A nanobody against a Methylobacter helix-turn-helix domain

The chemical problem at this site is that greasy side chains, charged side chains and exposed backbone all lie close together. A binder has to cover the first while leaving the other two with polar partners, or with access to water. Our target is a helix-turn-helix domain-containing protein from Methylobacter sp. BBA5.1, and our binder is a 119-residue nanobody. Everything said here about structure and binding comes from computed predictions, with nothing measured.

The target sequence is: MSDIAPTSVAFPVNGTEKLAAKKYIVRLSKEERNDLEGLVRRGKAVAYKRLHAEILLKADVSPLGGQWTDRQISEAFGISTRTVERVRQRLVEKGLEAALERAKQQ

The starting nanobody is: QVQLVESGGGLVQAGGSLRLSCAASGSISNILVMGWYRQAPGKQRELVATINFEGDTDYADSVKGRFTISRDNAKNTVYLQMNSLKPEDTAVYYCRHLIERSGGLHNYWGQGTQVTVSS

Backbone model:
Amino acid sequence: MSDIAPTSVAFPVNGTEKLAAKKYIVRLSKEERNDLEGLVRRGKAVAYKRLHAEILLKADVSPLGGQWTDRQISEAFGISTRTVERVRQRLVEKGLEAALERAKQQ
Amino acid sequence: QVQLVESGGGLVQAGGSLRLSCAASGSISNILVMGWYRQAPGKQRELVATINFEGDTDYADSVKGRFTISRDNAKNTVYLQMNSLKPEDTAVYYCRHLIERSGGLHNYWGQGTQVTVSS
Repeated sequence: MSDIAPTSVAFPVNGTEKLAAKKYIVRLSKEERNDLEGLVRRGKAVAYKRLHAEILLKADVSPLGGQWTDRQISEAFGISTRTVERVRQRLVEKGLEAALERAKQQ
Repeated sequence: QVQLVESGGGLVQAGGSLRLSCAASGSISNILVMGWYRQAPGKQRELVATINFEGDTDYADSVKGRFTISRDNAKNTVYLQMNSLKPEDTAVYYCRHLIERSGGLHNYWGQGTQVTVSS
């Protein structure tokens, strides 16, 4: 059984690391959250953008955000914690549109 | 409609090597992430290695430097090269793929392949 879109946190949010110790903190504005939630609800969103949107919604430390650790996000989607951190980094450094795009193909 | 088939497991002496393969078949379009997990008797299933669509890899600390994940996109196949095997690597190894289908992202799991490392 595949299950990608849980609506609740399955893990404790107080993992082995403090949020303030993370190098790229995702804190979504209302507008950014609305955009991401809309993208996730669309049935025809490009798959990698949907994945990146889900990562950001889980990582968001604001009260309405998922507040998941990188490890929790990694386990839910089967991606590396480096990938999770890279998506967070792109949001912080380059904004929402940049974070939703795929990285330059090598 | 998507099937993952692992192969390459078996019995090997400590210090030896094995190469696991996981071939995906069926209606495959957007495989976003491929990975290997393992479960030893009495233990929780743990992540061993992942590789995403961008080529980024991640490894459990216990296997870094000994295991290498790679993929062949033309064959929809992911590999796990396991070197310097130890008795504690004994487990059932499962492959996992995150695949886009029907407008959503779905995890698929193989049935597992046994790896036994004798001392």

Numbering runs sequentially along each chain, without an antibody scheme. At the start, the binder's CDR1 loop rests on the target's Ala47, Leu51 and Ile79. CDR2 reaches target Tyr48, Ser80, Arg86, Arg102 and Ala103, while CDR3 covers target Ala47, Arg50, Leu51 and the stretch from Glu75 to Gly78. Each trial makes replacements in the binder and is compared with the working design, meaning the best one so far.

We begin in CDR3 with Glu100→Asp, and this variant is predicted to bind more strongly. The glutamate lies against target Ala47. The aspartate keeps that contact, adds packing on target Arg50 and forms a salt bridge with it, so the shorter chain seems to place its charge better. Binder Asp56 loses its salt bridge to target Arg86, and binder Gly103 its backbone hydrogen bond to Arg50, but the balance is favorable. Asp100 enters the working design.

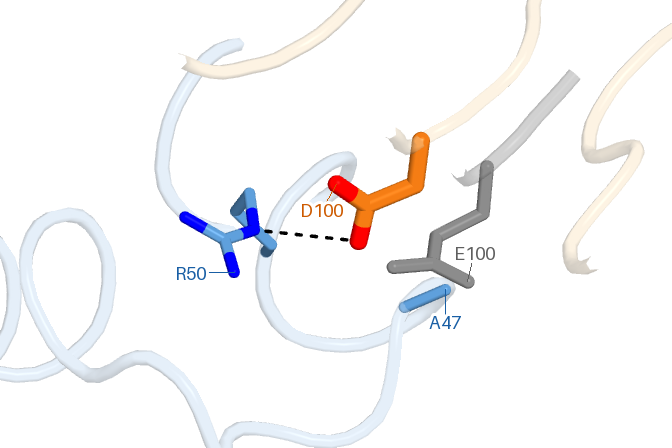
Glu100→Asp beside target Ala47 and Arg50, with the old side chain gray, the new one orange and target residues blue. The close-ups each come from a single predicted structure, whose polar contacts are dashed; the text goes by what most predictions agree on, which may be fewer bonds.

Next come Thr57→Lys in CDR2 and Tyr108→Arg in CDR3. What they do, basically, is leave predicted binding about as it was. Position 57 has no lasting contact with the target before or after. Position 108 gives up its packing on target Ser2, and binder Asp100 stops packing on target Arg50. Neither new positive charge finds a steady partner, and we keep neither.

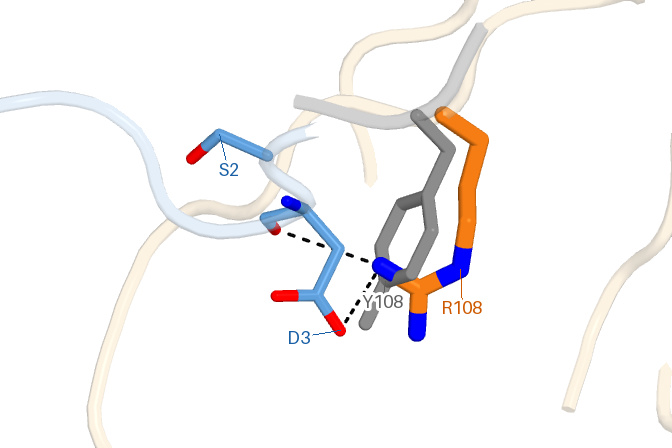
Tyr108→Arg with target Ser2 and Asp3.

For Glu54→Ser in CDR2 with Asn107→Leu in CDR3, the computed verdict is a large loss. The model can no longer place the nanobody with confidence. In the working design, binder Glu54 packs on target Arg102 and Ala103 and hydrogen-bonds to the Ala103 backbone, while Asn107 bonds to the backbones of target Asp3 and Ala76. Serine has less reach and leucine has no polar side chain, so either could be responsible. Both are dropped.

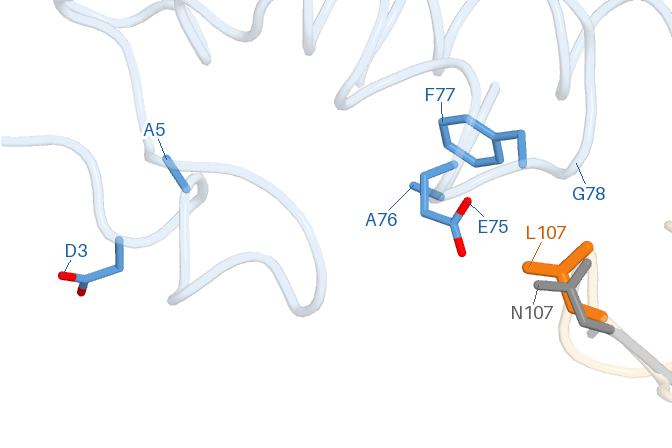
Asn107→Leu with target Asp3, Ala5 and Glu75 through Gly78.

The Leu98→Phe variant, changed in CDR3 alone, is expected to bind far less strongly. Leucine packs on target Leu51 and Phe77, and with phenylalanine no dependable arrangement emerges. Both are hydrophobic, so I suspect that this spot selects for size and shape as well. Leucine stays.

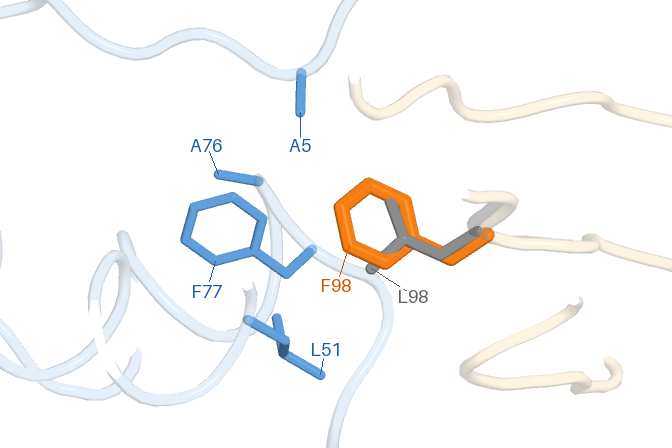
Leu98→Phe laid onto the earlier design's pose, with target Ala5, Leu51, Ala76 and Phe77.

Now take Asp56→Leu in CDR2 with Leu105→Asn in CDR3. Their effect is to cut predicted binding sharply. Asp56 has no regular partner at this stage, whereas Leu105 packs on target Arg50, Leu51 and Phe77 and bonds backbone to backbone with target Ala5. The variant has no trustworthy pose. A polar amide on that largely greasy patch is the likelier culprit, though the pair cannot prove it, and we discard both.

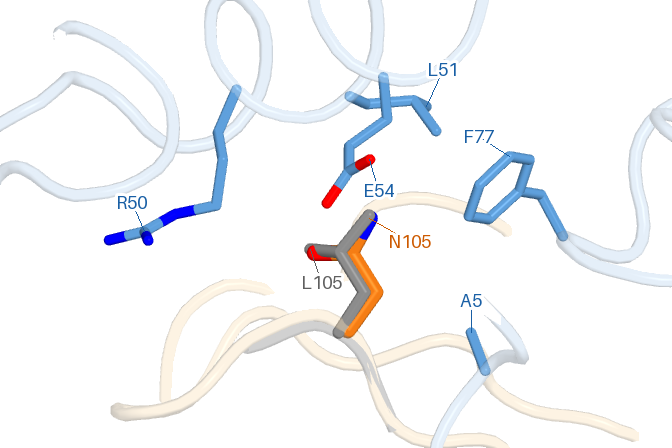
Leu105→Asn laid onto the earlier design's pose, with target Ala5, Arg50, Leu51, Glu54 and Phe77.

The prediction for Arg96→Tyr, at the base of CDR3, is a large loss. Arginine hydrogen-bonds to the backbones of target Glu75 and Ala76 and lies against Gly78. Backbone carbonyls near the end of a helix welcome a positive group rich in hydrogen-bond donors. Tyrosine presumably cannot fill that role, and the complex becomes uncertain. We retain arginine.

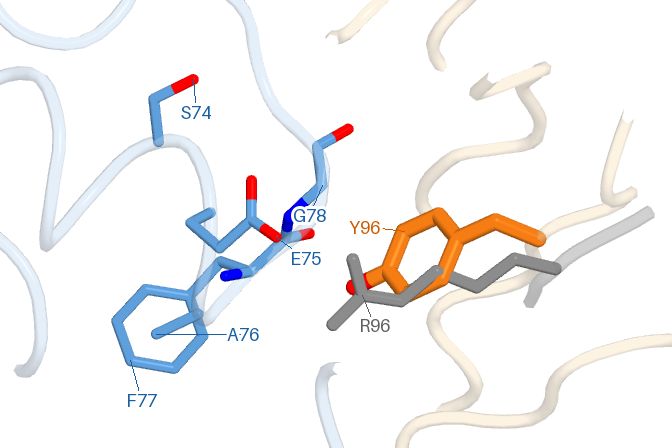
Arg96→Tyr with target Ser74 through Gly78.

The variant combining Leu98→Ile and Asp100→Glu is predicted to bind much more weakly. It yields no reliable pose, where the working design has Leu98 on target Leu51 and Phe77 and Asp100 paired with target Arg50. Restoring glutamate simply returns position 100 to the starting design, which does form an interface. Suspicion therefore falls on isoleucine, whose branch sits nearer the backbone than leucine's. Neither is kept.

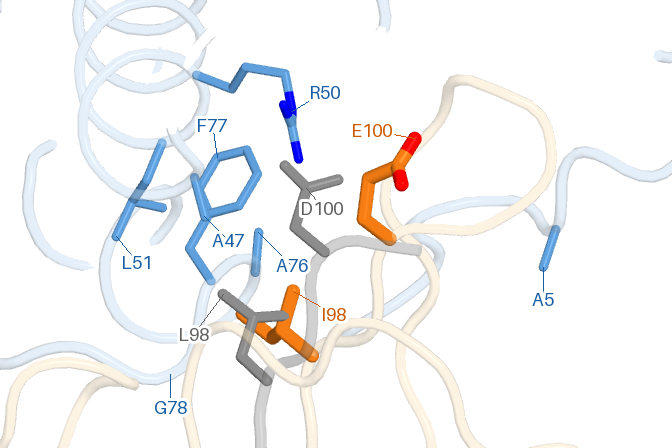
Asp100→Glu and Leu98→Ile with target Ala5, Ala47, Arg50, Leu51, Ala76, Phe77 and Gly78.

Then we have Asn30→Glu in CDR1 and Leu105→Phe in CDR3. What these do is boost predicted binding greatly. Asn30 packs on target Ala47, which the glutamate only grazes. Phe105 keeps the backbone bond to target Ala5 and the packing on Arg50 and Leu51, trading Phe77 for Ala47. Elsewhere, binder Glu54 gains a backbone hydrogen bond to target Lys104 and binder Asp61 a salt bridge to target Arg82, although Asp100 stops packing on Arg50. A broad ring may cover this helix face better, but the credit belongs to the pair, and both are carried forward.

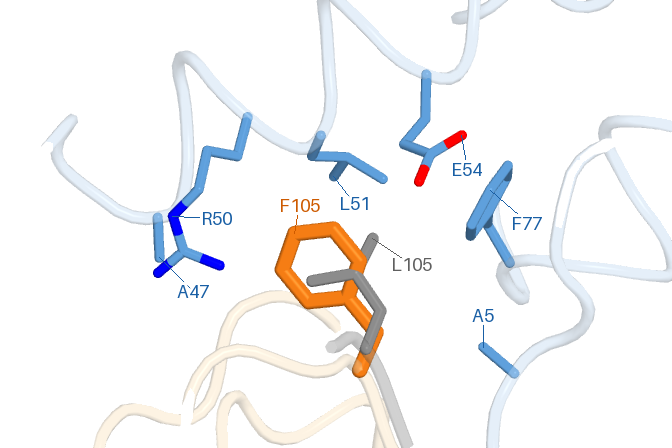
Leu105→Phe with target Ala5, Ala47, Arg50, Leu51, Glu54 and Phe77.

For Arg96→Ser, the computed call is a heavy loss. The arginine's bonds to the target backbone at Glu75 and Ala76 give way to no credible binding arrangement at all. Serine is small and tyrosine large, yet they fare alike, which suggests that arginine's combination of reach, charge and donors is what counts. The working design stands.

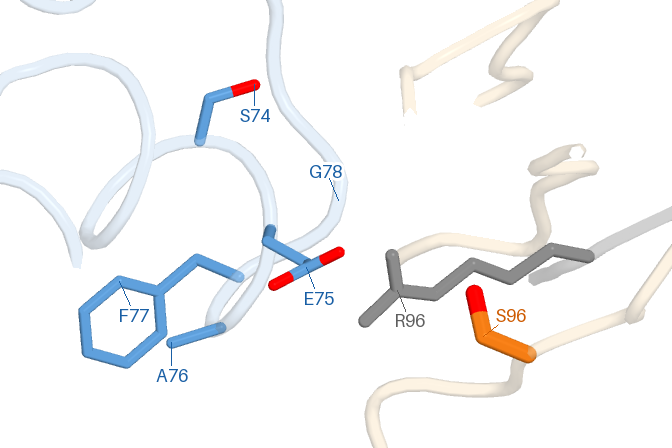
Arg96→Ser with target Ser74 through Gly78.

With Val33→Phe in CDR1 and Arg96→Asn, the nanobody is expected to bind far less strongly. Valine packs on target Ile79, just along the chain from the backbone that Arg96 holds, and the variant cannot be placed securely. Losing arginine could explain this by itself, so we learn little about phenylalanine at 33. Both are set aside.

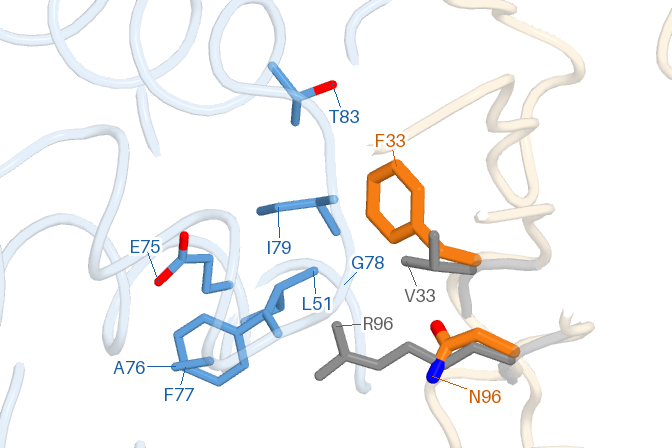
Val33→Phe and Arg96→Asn with target Leu51, Glu75 through Ile79, and Thr83.

What Leu98→Asp and Asn107→Val do together is reduce predicted binding severely. Again there is no convincing pose. Aspartate would bring a charge to where leucine meets target Leu51 and Phe77, and valine has no side-chain donor for the backbone of target Ala76. Either could be costly, and neither goes forward.

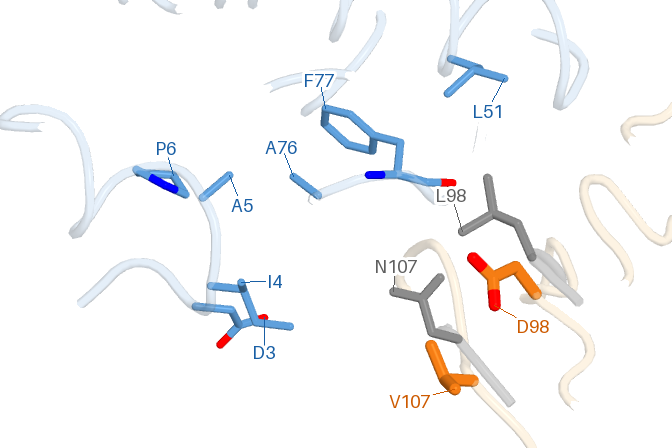
Asn107→Val and Leu98→Asp with target Asp3 through Pro6, Leu51, Ala76 and Phe77.

The predicted result of Val33→His with Phe53→Met, in CDR2, is a large loss. Histidine still packs on target Ile79, but methionine fails to hold the contacts that phenylalanine makes with target Tyr48 and Arg102. Binder Glu54 also lets go of its hydrogen bond to target Lys104, and binder Tyr59 and Asp61 lose their links to target Arg82. A flat ring at 53 may help seat this whole side, though histidine could share the blame. We keep the earlier residues.

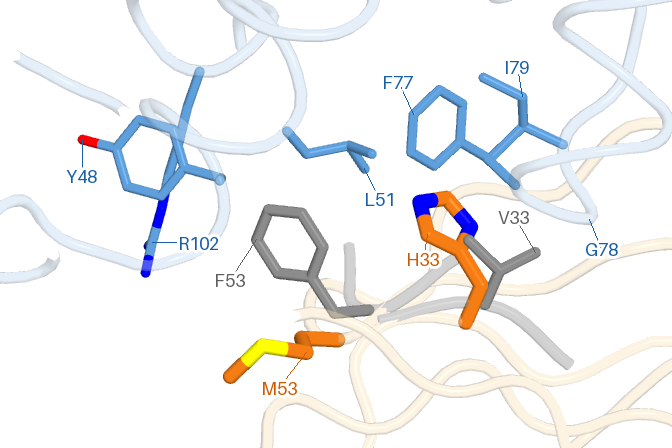
Val33→His and Phe53→Met with target Tyr48, Leu51, Phe77 through Ile79, and Arg102.

The Phe53→Arg and Leu98→Ile variant is predicted to bind much less well. Its position on the target is unresolved. Arginine would replace the ring on target Tyr48 and bring like charge toward target Arg102, but isoleucine at 98 is already suspect, so we cannot divide the damage. Both are rejected.

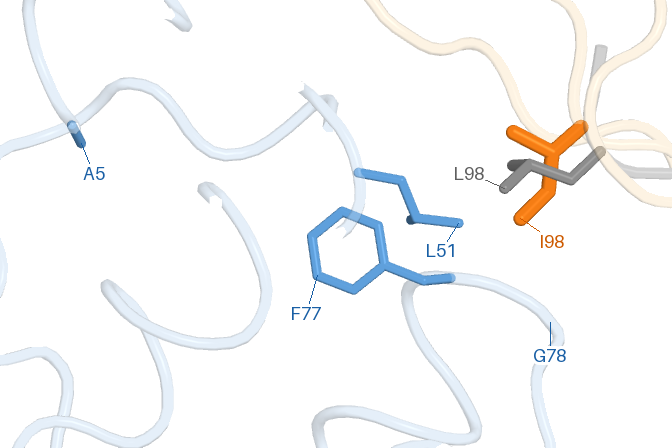
Leu98→Ile with target Ala5, Leu51, Phe77 and Gly78.

Next are Val33→Asn and, in CDR3, His106→Tyr, whose effect is to lower predicted binding greatly. Asparagine keeps the packing on target Ile79 and even adds a hydrogen bond to the backbone of target Gly78. Tyrosine loses the histidine's contact with target Ile4, and binder Glu54 loses its backbone bond to target Lys104. These contacts do not readily explain so large a drop, and an extra hydrogen bond clearly guarantees nothing. We adopt neither.

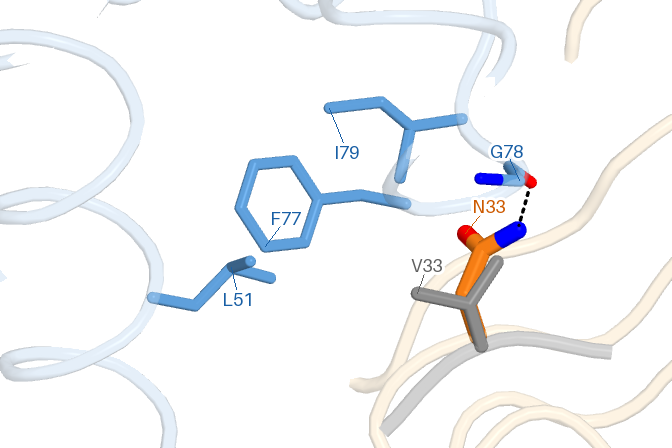
Val33→Asn with target Leu51 and Phe77 through Ile79.

For Asn52→Leu and Glu54→Asp, both in CDR2, the computed call is a gain. Asn52 has no persistent contact, and leucine just brushes target Thr83. Binder Glu54 packs on target Arg102 and Lys104 and hydrogen-bonds with Ala103 and Lys104, while aspartate only skims Arg102. The contacts leave this gain unexplained. Both replacements join the working design.

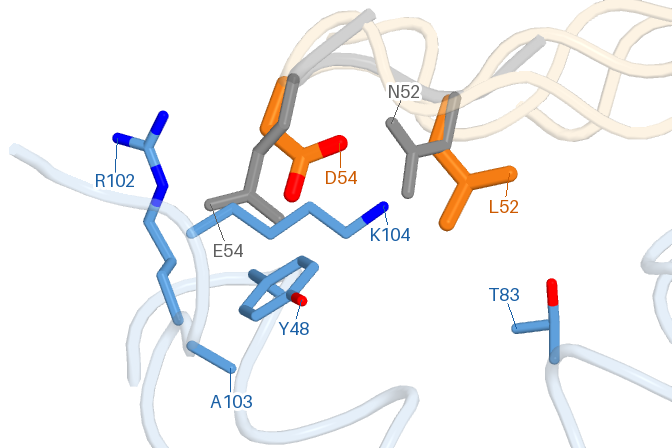
Glu54→Asp and Asn52→Leu with target Tyr48, Thr83 and Arg102 through Lys104.

The variant with Tyr59→Glu in CDR2 and Leu98→Arg is expected to bind far more weakly. Position 59 goes from no stable contact to a backbone hydrogen bond with target Arg82. Arg98 stays on target Phe77, bonds to the Ala76 backbone and forms a salt bridge with the target's Glu54. However, it leaves target Leu51, and binder Phe53 comes off target Tyr48. The new polar links apparently do not repay the lost packing, so both replacements go.

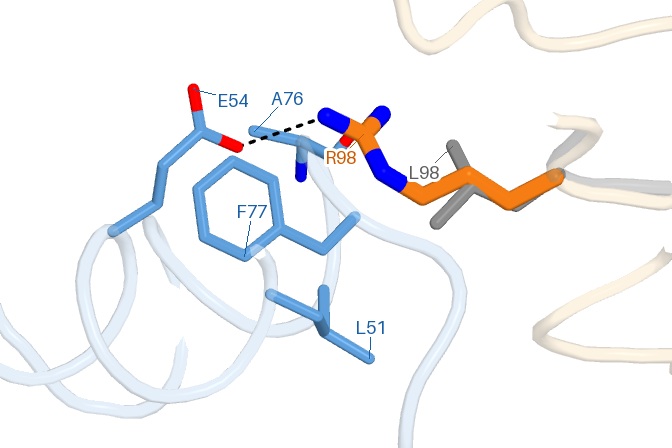
Leu98→Arg with target Leu51, Glu54, Ala76 and Phe77.

What Phe53→Tyr and, in CDR3, Gly104→Arg do is strengthen predicted binding. Tyrosine preserves the ring's packing on target Tyr48 and Arg102 and adds a hydrogen bond to target His52. Position 104 goes from no steady contact to a glancing one with target Arg50, while binder Leu98 slips off target Leu51. The added hydroxyl is the more obvious explanation, although it is not tested alone. We keep both.

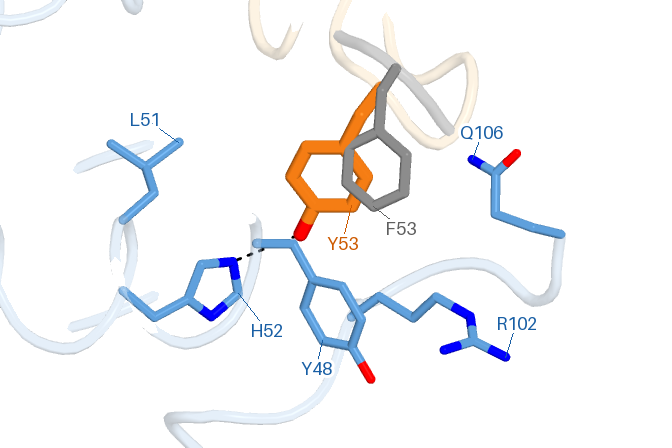
Phe53→Tyr with target Tyr48, Leu51, His52, Arg102 and Gln106.

The forecast for Leu32→Trp in CDR1 with Asp56→Tyr is a large loss. Leucine packs on target Ala47, Tyr48 and Leu51, and tryptophan exchanges Tyr48 for Arg50. Asp56, by now salt-bridged to target Arg86 again, becomes a tyrosine that hydrogen-bonds to Arg86 and packs on target Gln105. The nanobody shifts, and binder Thr50, Tyr53 and Phe105 find new contacts. But Tyr53 loses target His52 and Arg102, and binder Asp58 loses its own salt bridge to Arg86. The extra bulk may push the binder out of register, and neither replacement stays.

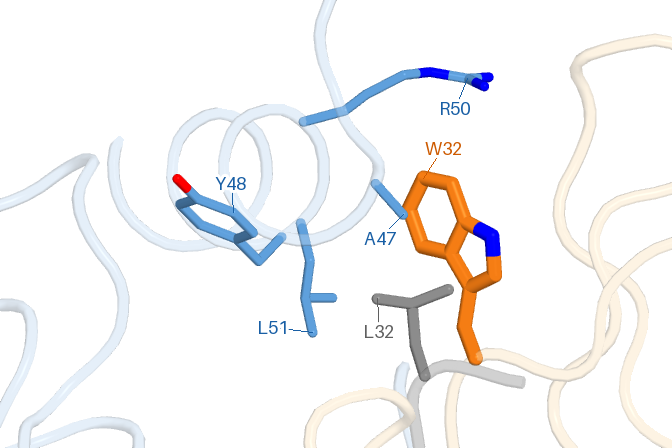
Leu32→Trp with target Ala47, Tyr48, Arg50 and Leu51.

The Gly55→His variant, in CDR2, is predicted to bind about as strongly as the working design. Glycine is only lightly in touch with target Lys104, and histidine finds no consistent partner, though binder Thr50 gains packing on target Ile79. This position seems peripheral, and glycine remains.

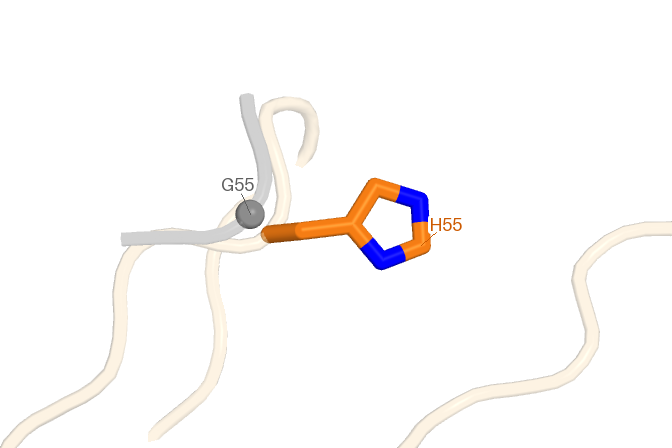
Gly55→His, with no target residue close enough to be drawn.

The best design overall therefore carries Asn30→Glu, Asn52→Leu, Phe53→Tyr, Glu54→Asp, Glu100→Asp, Gly104→Arg and Leu105→Phe. It is predicted to bind far better than the start, with a confidently modelled interface.

Its sequence is: QVQLVESGGGLVQAGGSLRLSCAASGSISEILVMGWYRQAPGKQRELVATILYDGDTDYADSVKGRFTISRDNAKNTVYLQMNSLKPEDTAVYYCRHLIDRSGRFHNYWGQGTQVTVSS

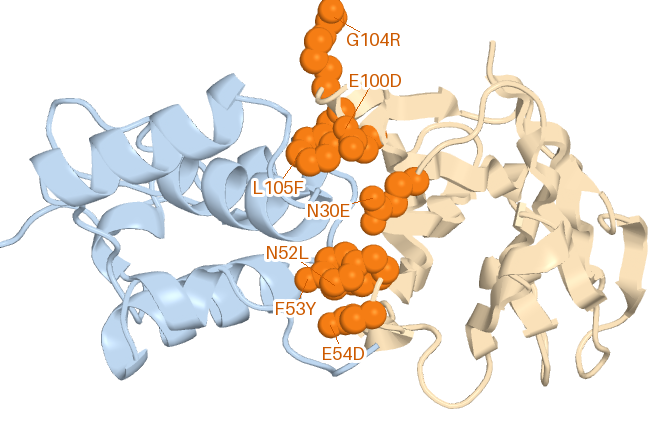
The final complex, with the target pale blue, the binder pale orange and the side chains that differ from the start as orange spheres.

So what does this target want? The predictions favor a close-fitting hydrophobic center, with binder Leu32 and Phe105 on the helix bearing target Ala47 and Leu51, Leu98 on target Phe77, and Val33 on target Ile79. They favor an aromatic ring at binder position 53 against target Tyr48 and Arg102, with tyrosine also reaching His52. The target backbone at Glu75 and Ala76 calls for donors, supplied by binder Arg96 and, at Ala76, Asn107. Around the edge, short acidic side chains suit the target's basic residues: binder Asp100 meets Arg50, Asp56 and Asp58 meet Arg86, and Asp54 lies against Lys104 in the final model.

The predictions argue most clearly against replacing Arg96 or reshaping Leu98. With less certainty, because those replacements come in pairs, they also discourage changing Val33 or Asn107, removing the ring at 53, putting a polar side chain at 105, and adding bulk at 32 and 56. Above all, they favor preserving the packing, since new hydrogen bonds and salt bridges do not make up for it in the variants we have seen.